# Side-chain changes in a nanobody designed against dodecin

An exposed β-strand beside a helix poses a mixed chemical problem: a binder must satisfy backbone hydrogen-bonding groups, cover nonpolar side chains and accommodate the charges scattered among them. Dodecin from *Thermus thermophilus* presented such a site to a 122-residue nanobody. All structures and effects on binding described here were computed, and none was measured.

Target sequence: MGKVYKKVELVGTSEEGLEAAIQAALARARKTLRHLDWFEVKEIRGTIGEAGVKEYQVVLEVGFRLEET

Starting nanobody: DVQLVESGGGLVQPGGSLRLSCAASGFTFSNGAMGWFRQAPGKEREFIGAIFLGYNFTWYAYSEKGRFTISRDNSKNTLYLQMNSLRPEDTAVYYCAASTRNTTHREFFPYWGQGTLVTVSS

Computed backbone of the complex, before any changes:
């Protein structure tokens, strides 16, 4: 029987940078989703503050394997 | 036509280091991802890490524990994998791969090298 994957879209955010934003999304996803397998960066966005970029926002597509019942 | 050619594999003692190279042609280092995978005997091909070229940052598989470093030299169109503190379980064929997508998913890498064998043994 073949493996089945589900994909979810997450927006990771951080004031520190792109890698930190991705880590934040994946760390949160690991709390409720099992078998996280891969991700793809779909978009990078940010909010603007007085000193320039205030918050980095990375739109991720994250794939994980569904468990059999 | 995209070509990726790995080199630098060989026999190394446990605890040793190796640097693998991946010379690229027909693929520019401006966007997408380049990465390293490995396949041990009897196992599936495993993601090691990738650099997202347009964003210029590197992502590593959780299991690597900081022993491996990916870098690039755009003037030589070459990707590197520095491997330190090598263990017998690191024995595998190491593959360079490239994609126009910013992904870590093996299935979204259409371009692969032929592989270079790394053997870690006393």
């Amino acid at each position: 029987m073949g493996k089945v994957y589900k994909k979810v879209e997450l927006v990771g955010t951080s004031e520190e940078g792109l890698e930190a934003a991705i880590q934040a999304a994946l760390a949160r996803a690991r709390k409720t989703l099992r078998h996280l397998d891969w991700f793809e960066v779909k978009e990078i966005r940010g909010t603007i503050g007085e000193a320039g970029v205030k918050e980095y926002q990375v739109v991720l597509e994250v794939g994980f394997r569904l468990e059999e019942t | 036509d995209v070509q990726l050619v790995e080199s630098g594999g060989g026999l190394v003692q446990p605890g040793g280091s190796l640097r693998l190279s991946c010379a690229a042609s027909g693929f520019t280092f401006s966007n997408g991802a380049m990465g390293w995978f490995r396949q041990a005997p009897g196992k599936e091909r495993e993601f090691i890490g990738a650099i997202f070229l347009g964003y210029n940052f590197t992502w590593y598989a959780y299991s690597e524990k900081g022993r491996f470093t990916i870098s690039r030299d755009n003037s030589k169109n070459t990707l590197y994998l520095q491997m330190n503190s090598l263990r017998p379980e690191d024995t595998a064929v190491y593959y360079c791969a490239a994609s126009t997508r910013n992904t870590t998913h093996r299935e979204f890498f259409p371009y692969w090298g032929q592989g270079t064998l790394v053997t870690v043994s006393s």

Residues are numbered sequentially along each chain, without an antibody numbering scheme. In the starting model, the binder's CDR2 loop lay against the target's helix and neighbouring strand, while CDR3 ran along target residues Trp38 to Val41. Each trial modified the best design so far, called the template.

## Trial 1: N102Y and T104Y

The N102Y/T104Y variant was predicted to be a far worse binder than the template. Binder Asn102 and Thr104 had formed backbone hydrogen bonds with target Val41 and Phe39, respectively. With both tyrosines present, the nanobody could not be placed reliably. The large rings may have obstructed the close approach that backbone pairing requires, although neither could be blamed individually. Both changes were discarded.

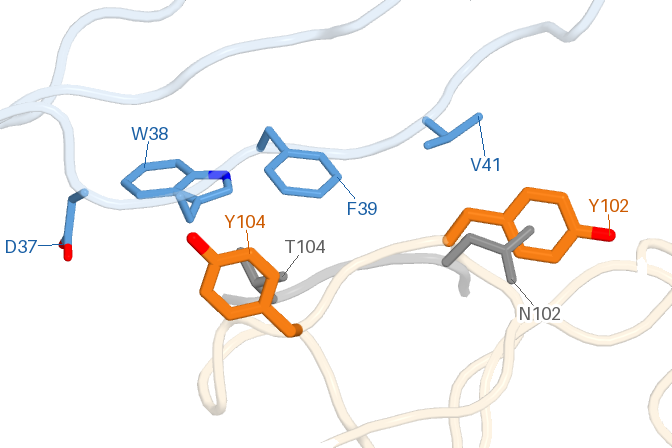
N102Y and T104Y near target Asp37, Trp38, Phe39 and Val41, with old side chains in gray, new ones in orange and target residues in blue. Throughout, dashed lines are the polar contacts of just the one model drawn; the description keeps to bonds found in a majority of the models.

## Trial 2: F57L

Introducing F57L gave tighter predicted binding. In CDR2, Phe57 had rested against Leu18 and Ile22 of the target helix, whereas leucine met target Glu19. Farther away, binder His105 gained contact with target Tyr5 and a hydrogen bond to Trp38, while binder Phe52 lost target Val41. The smaller side chain may have let the nanobody settle differently. F57L entered the template.

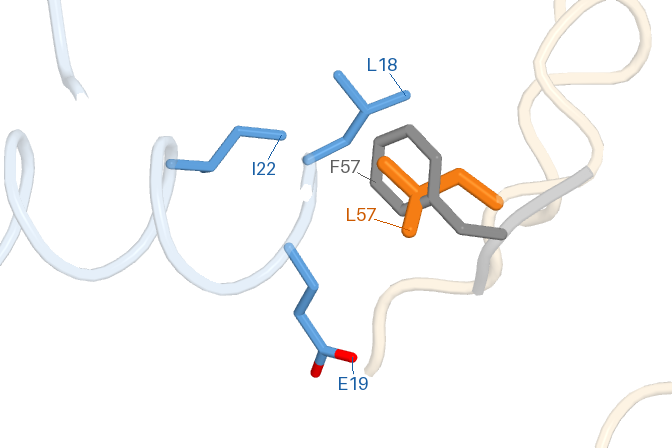
F57L beside target Leu18, Glu19 and Ile22.

## Trial 3: T104V and E107D

For T104V with E107D, the computed binding outlook was strongly negative. Valine resembles threonine in shape but lacks its hydroxyl. At binder position 104 it preserved backbone pairing with target Phe39 but lost threonine's additional hydrogen bond to that backbone. Binder Glu107 had grazed target Lys3 and Tyr5, whereas the shorter aspartate made no lasting contact, and the salt bridge from binder Glu44 to target Lys3 also disappeared. The missing hydroxyl was a plausible cause, though it was not isolated. Neither change was kept.

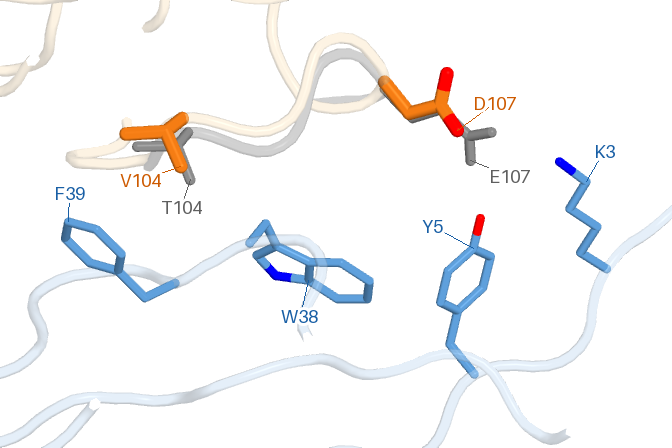
T104V and E107D with target Lys3, Tyr5, Trp38 and Phe39.

## Trial 4: T103Y and H105N

Within CDR3, the T103Y and H105N changes greatly decreased predicted affinity. Binder Thr103 had hydrogen-bonded to the backbone of target Phe39 and touched Glu40, while binder His105 had engaged target Tyr5 and Trp38. The variant yielded no trustworthy bound arrangement, so its contacts could not be read. Tyrosine may have been too bulky so close to the strand, but this trial alone could not separate the changes. The template stood.

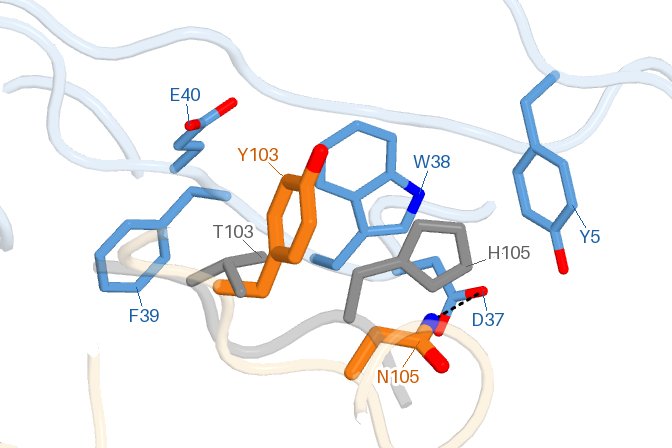
T103Y and H105N with target Tyr5 and Asp37 through Glu40.

## Trial 5: R101K and N102H

R101K with N102H weakened modelled binding. Binder Lys101 maintained arginine's salt bridge to target Glu40, and binder His102 kept the backbone bond to target Val41 while also leaning against it. Despite some gains elsewhere, target Trp38 lost its hydrogen bond from binder His105 and its contact with binder Phe108. The local contacts did not explain the decline, which may have reflected a shift in CDR3. The pair was dropped.

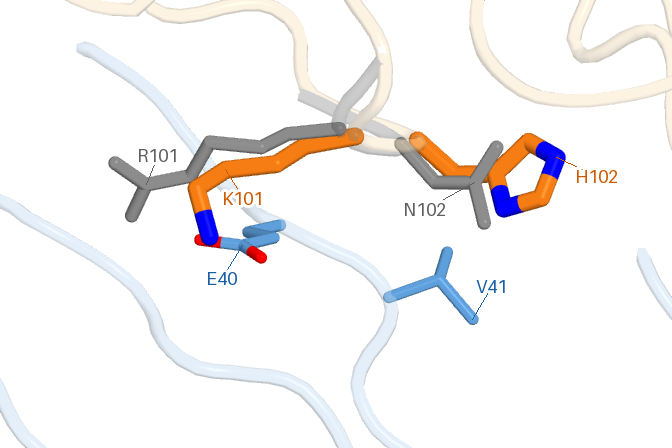
R101K and N102H beside target Glu40 and Val41.

## Trial 6: Y55L and F108L

The Y55L/F108L variant was predicted to be a better binder than the template. In CDR2, Tyr55 had covered target Val41 and Ile44, and leucine retained only Ile44. In CDR3, Phe108 had lain against target Trp38, whereas leucine merely brushed Glu40. Binder Asn102 gained packing against target Val41, although binder His105 lost the contacts acquired in trial 2. Smaller nonpolar residues may have eased the fit against the strand, but their separate contributions were unknown. Both were carried forward.

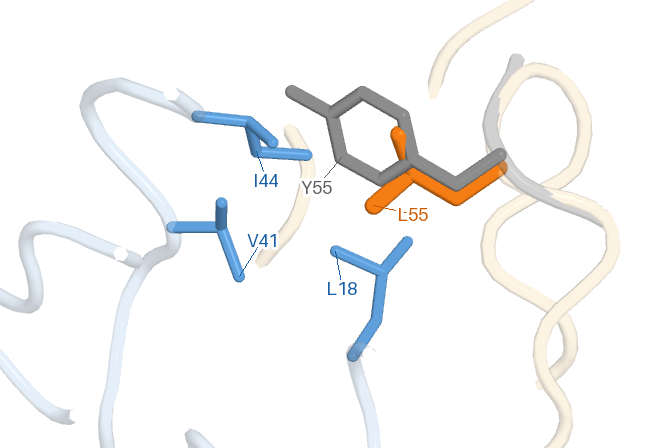
Y55L with target Leu18, Val41 and Ile44.

## Trial 7: F52V and N102M

Introducing F52V and N102M gave looser predicted binding. Binder Val52 still touched target Phe39, and binder Met102 preserved the backbone bond and packing at target Val41. However, binder Leu55 moved from target Ile44 to Leu18 and Ile22, and the salt bridge to target Lys3 was lost. Shrinking residue 52 or lengthening residue 102 may have displaced CDR2. The template was retained.

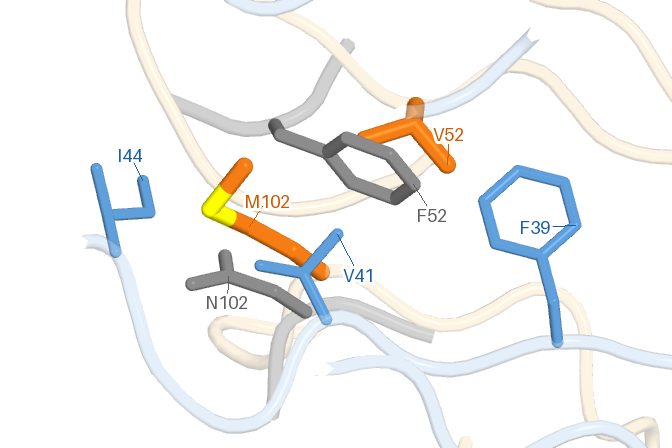
F52V and N102M near target Phe39, Val41 and Ile44.

## Trial 8: H105Y

For H105Y, the computed binding outlook was negative. Tyrosine at this CDR3 position lay against target Trp38, as histidine had, while binder Asn102 lost its packing against target Val41. A larger ring can offer tryptophan more surface, but here it may have nudged the loop out of position. His105 stayed in the template.

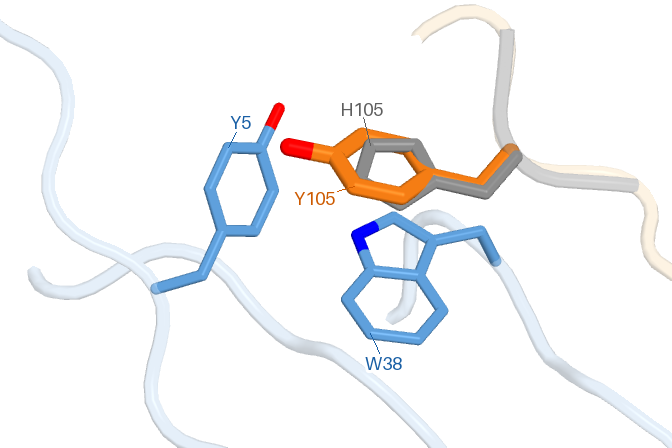
H105Y beside target Tyr5 and Trp38.

## Trial 9: N102I

The N102I change did not appreciably alter predicted affinity. Like asparagine, binder Ile102 touched target Val41 and paired with its backbone. A bond between main-chain atoms needs no polar side chain, which probably explained the tolerance. The change was not adopted in this trial.

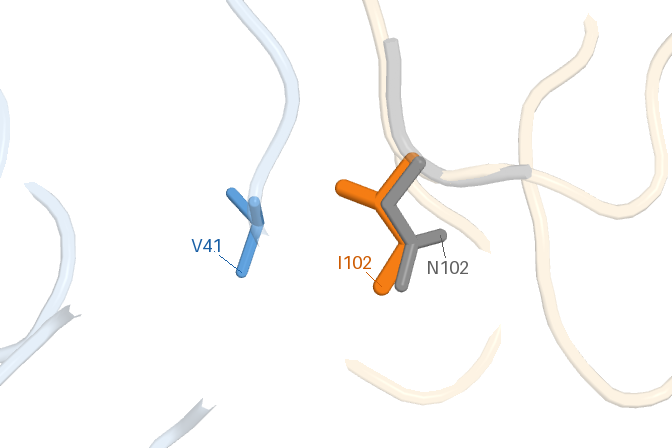
N102I beside target Val41.

## Trial 10: N102I and P110Q

N102I with P110Q left modelled binding essentially unchanged. Binder Ile102 again preserved the contacts with target Val41, and neither proline nor glutamine at CDR3 position 110 engaged the target consistently. Binder Trp59 lost contact with target Glu19 at no evident cost. The template remained as it was.

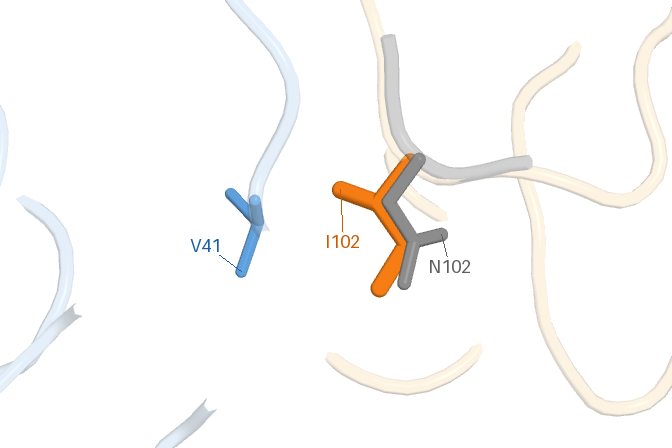
N102I and the neighbouring target residue Val41.

## Trial 11: T103H

The T103H variant was predicted to be a worse binder than the template. Histidine still touched target Glu40 but lost threonine's hydrogen bond to the backbone of target Phe39, and binder Asn102 no longer packed against target Val41. Together with trial 4, this suggested that position 103 suited a short hydroxyl-bearing side chain, whose geometry a polar ring could not reproduce. Threonine was kept.

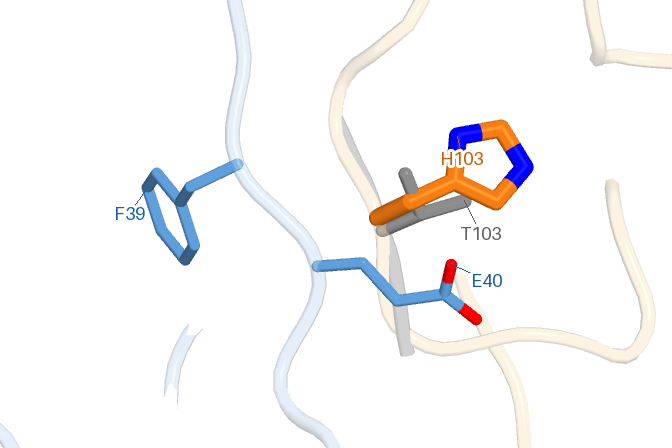
T103H with target Phe39 and Glu40.

## Trial 12: G54S and N102I

When G54S and N102I were introduced, predicted binding held about steady. CDR2 position 54 made no persistent target contact as either glycine or serine, and binder Ile102 met target Val41 as asparagine had. The loop apparently had room for a small side chain but offered it no partner on the target. The pair was not carried forward.

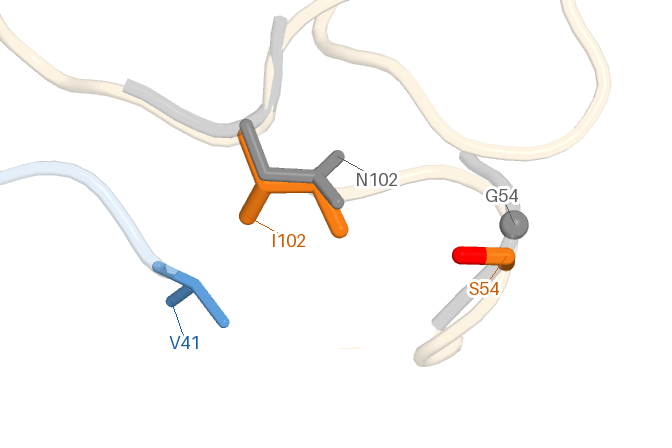
G54S and N102I with target Val41.

## Trial 13: H105N and P110D

For H105N with P110D, the computed binding outlook was roughly neutral. Binder Asn105 maintained histidine's contact with target Trp38, and binder Asp110, like proline, had no stable partner on the target. Position 105 thus appeared to accept a smaller residue more readily than a larger one. This also pointed to T103Y as the likelier problem in trial 4, although that template had differed. Neither change was adopted.

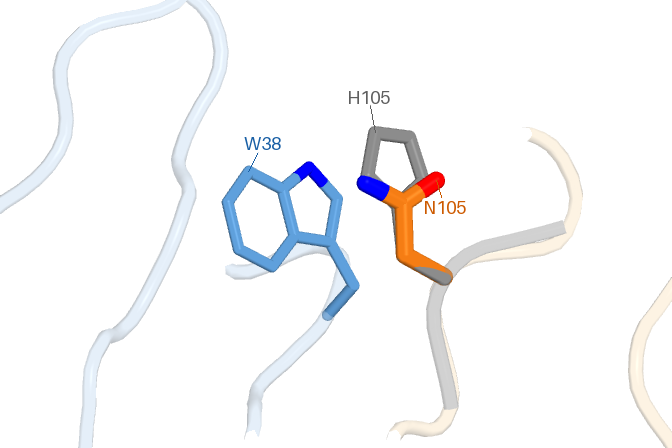
H105N beside target Trp38.

## Trial 14: L57F and N102L

The L57F and N102L changes made little difference to predicted affinity. Restored binder Phe57 touched target Ile22 as well as Glu19, while binder Trp59 lost target Glu19, Ile22 and Gln23, suggesting that the two rings competed for the helix. Binder Leu102 kept the contacts with target Val41. Reversing F57L carried no clear penalty here, so its earlier benefit may have depended on context, or N102L may have compensated. The template was unchanged.

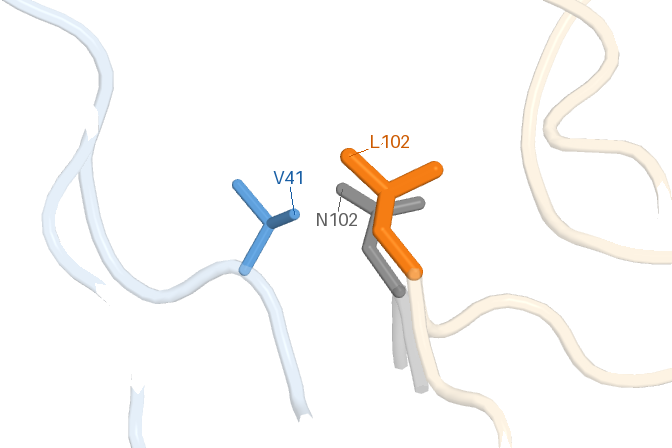
N102L beside target Val41.

## Trial 15: F29S and N102I

F29S with N102I strengthened modelled binding. CDR1 position 29 had no sustained target contact before or after, binder Ile102 preserved the contacts with target Val41, and binder Leu108 now rested against target Glu40. Because N102I alone had been neutral on the same template, the gain seemed to require F29S, by itself or in combination. The contacts did not reveal how, though an indirect effect on loop shape was possible. Both changes were kept.

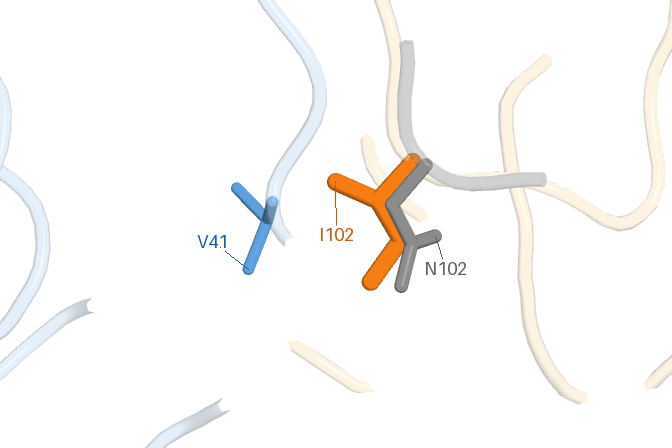
N102I shown with target Val41.

## The resulting design and the preferences of the site

The best design came from trial 15 and carried F29S, Y55L, F57L, N102I and F108L. It was predicted to bind far better than the starting nanobody, with a confidently modelled interface.

Final nanobody: DVQLVESGGGLVQPGGSLRLSCAASGFTSSNGAMGWFRQAPGKEREFIGAIFLGLNLTWYAYSEKGRFTISRDNSKNTLYLQMNSLRPEDTAVYYCAASTRITTHRELFPYWGQGTLVTVSS

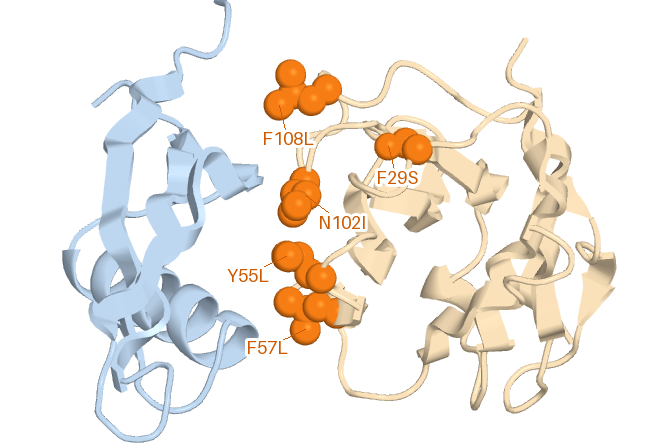
The whole final complex, with dodecin in pale blue, the nanobody in pale orange and side chains that differ from the start as orange spheres.

The predictions favored a CDR3 whose backbone at positions 102 and 104 paired with target Val41 and Phe39, with threonines at 103 and 104 supplying further hydrogen bonds to the strand. Binder position 102 accepted asparagine, isoleucine or, in one combination, leucine. On either side, binder Arg101 formed a salt bridge with target Glu40, and a modestly sized histidine or asparagine at binder position 105 met target Trp38.

Around this core, the favored binder had leucines at 55, 57 and 108, facing target Ile44, Glu19 and Glu40, respectively, and serine at 29, outside the interface. It retained aromatic Phe52 and Trp59 over target Phe39, with the tryptophan also covering the helix. In the framework, Glu44 paired with target Lys3 and Tyr62 lay against target Arg30.

The predictions argued most directly against histidine at binder position 103 and tyrosine at 105. Tyrosine at 103, replacement of Thr104, rings or methionine at 102, F52V, R101K and E107D were also disfavored, but only in paired changes that left their individual costs uncertain.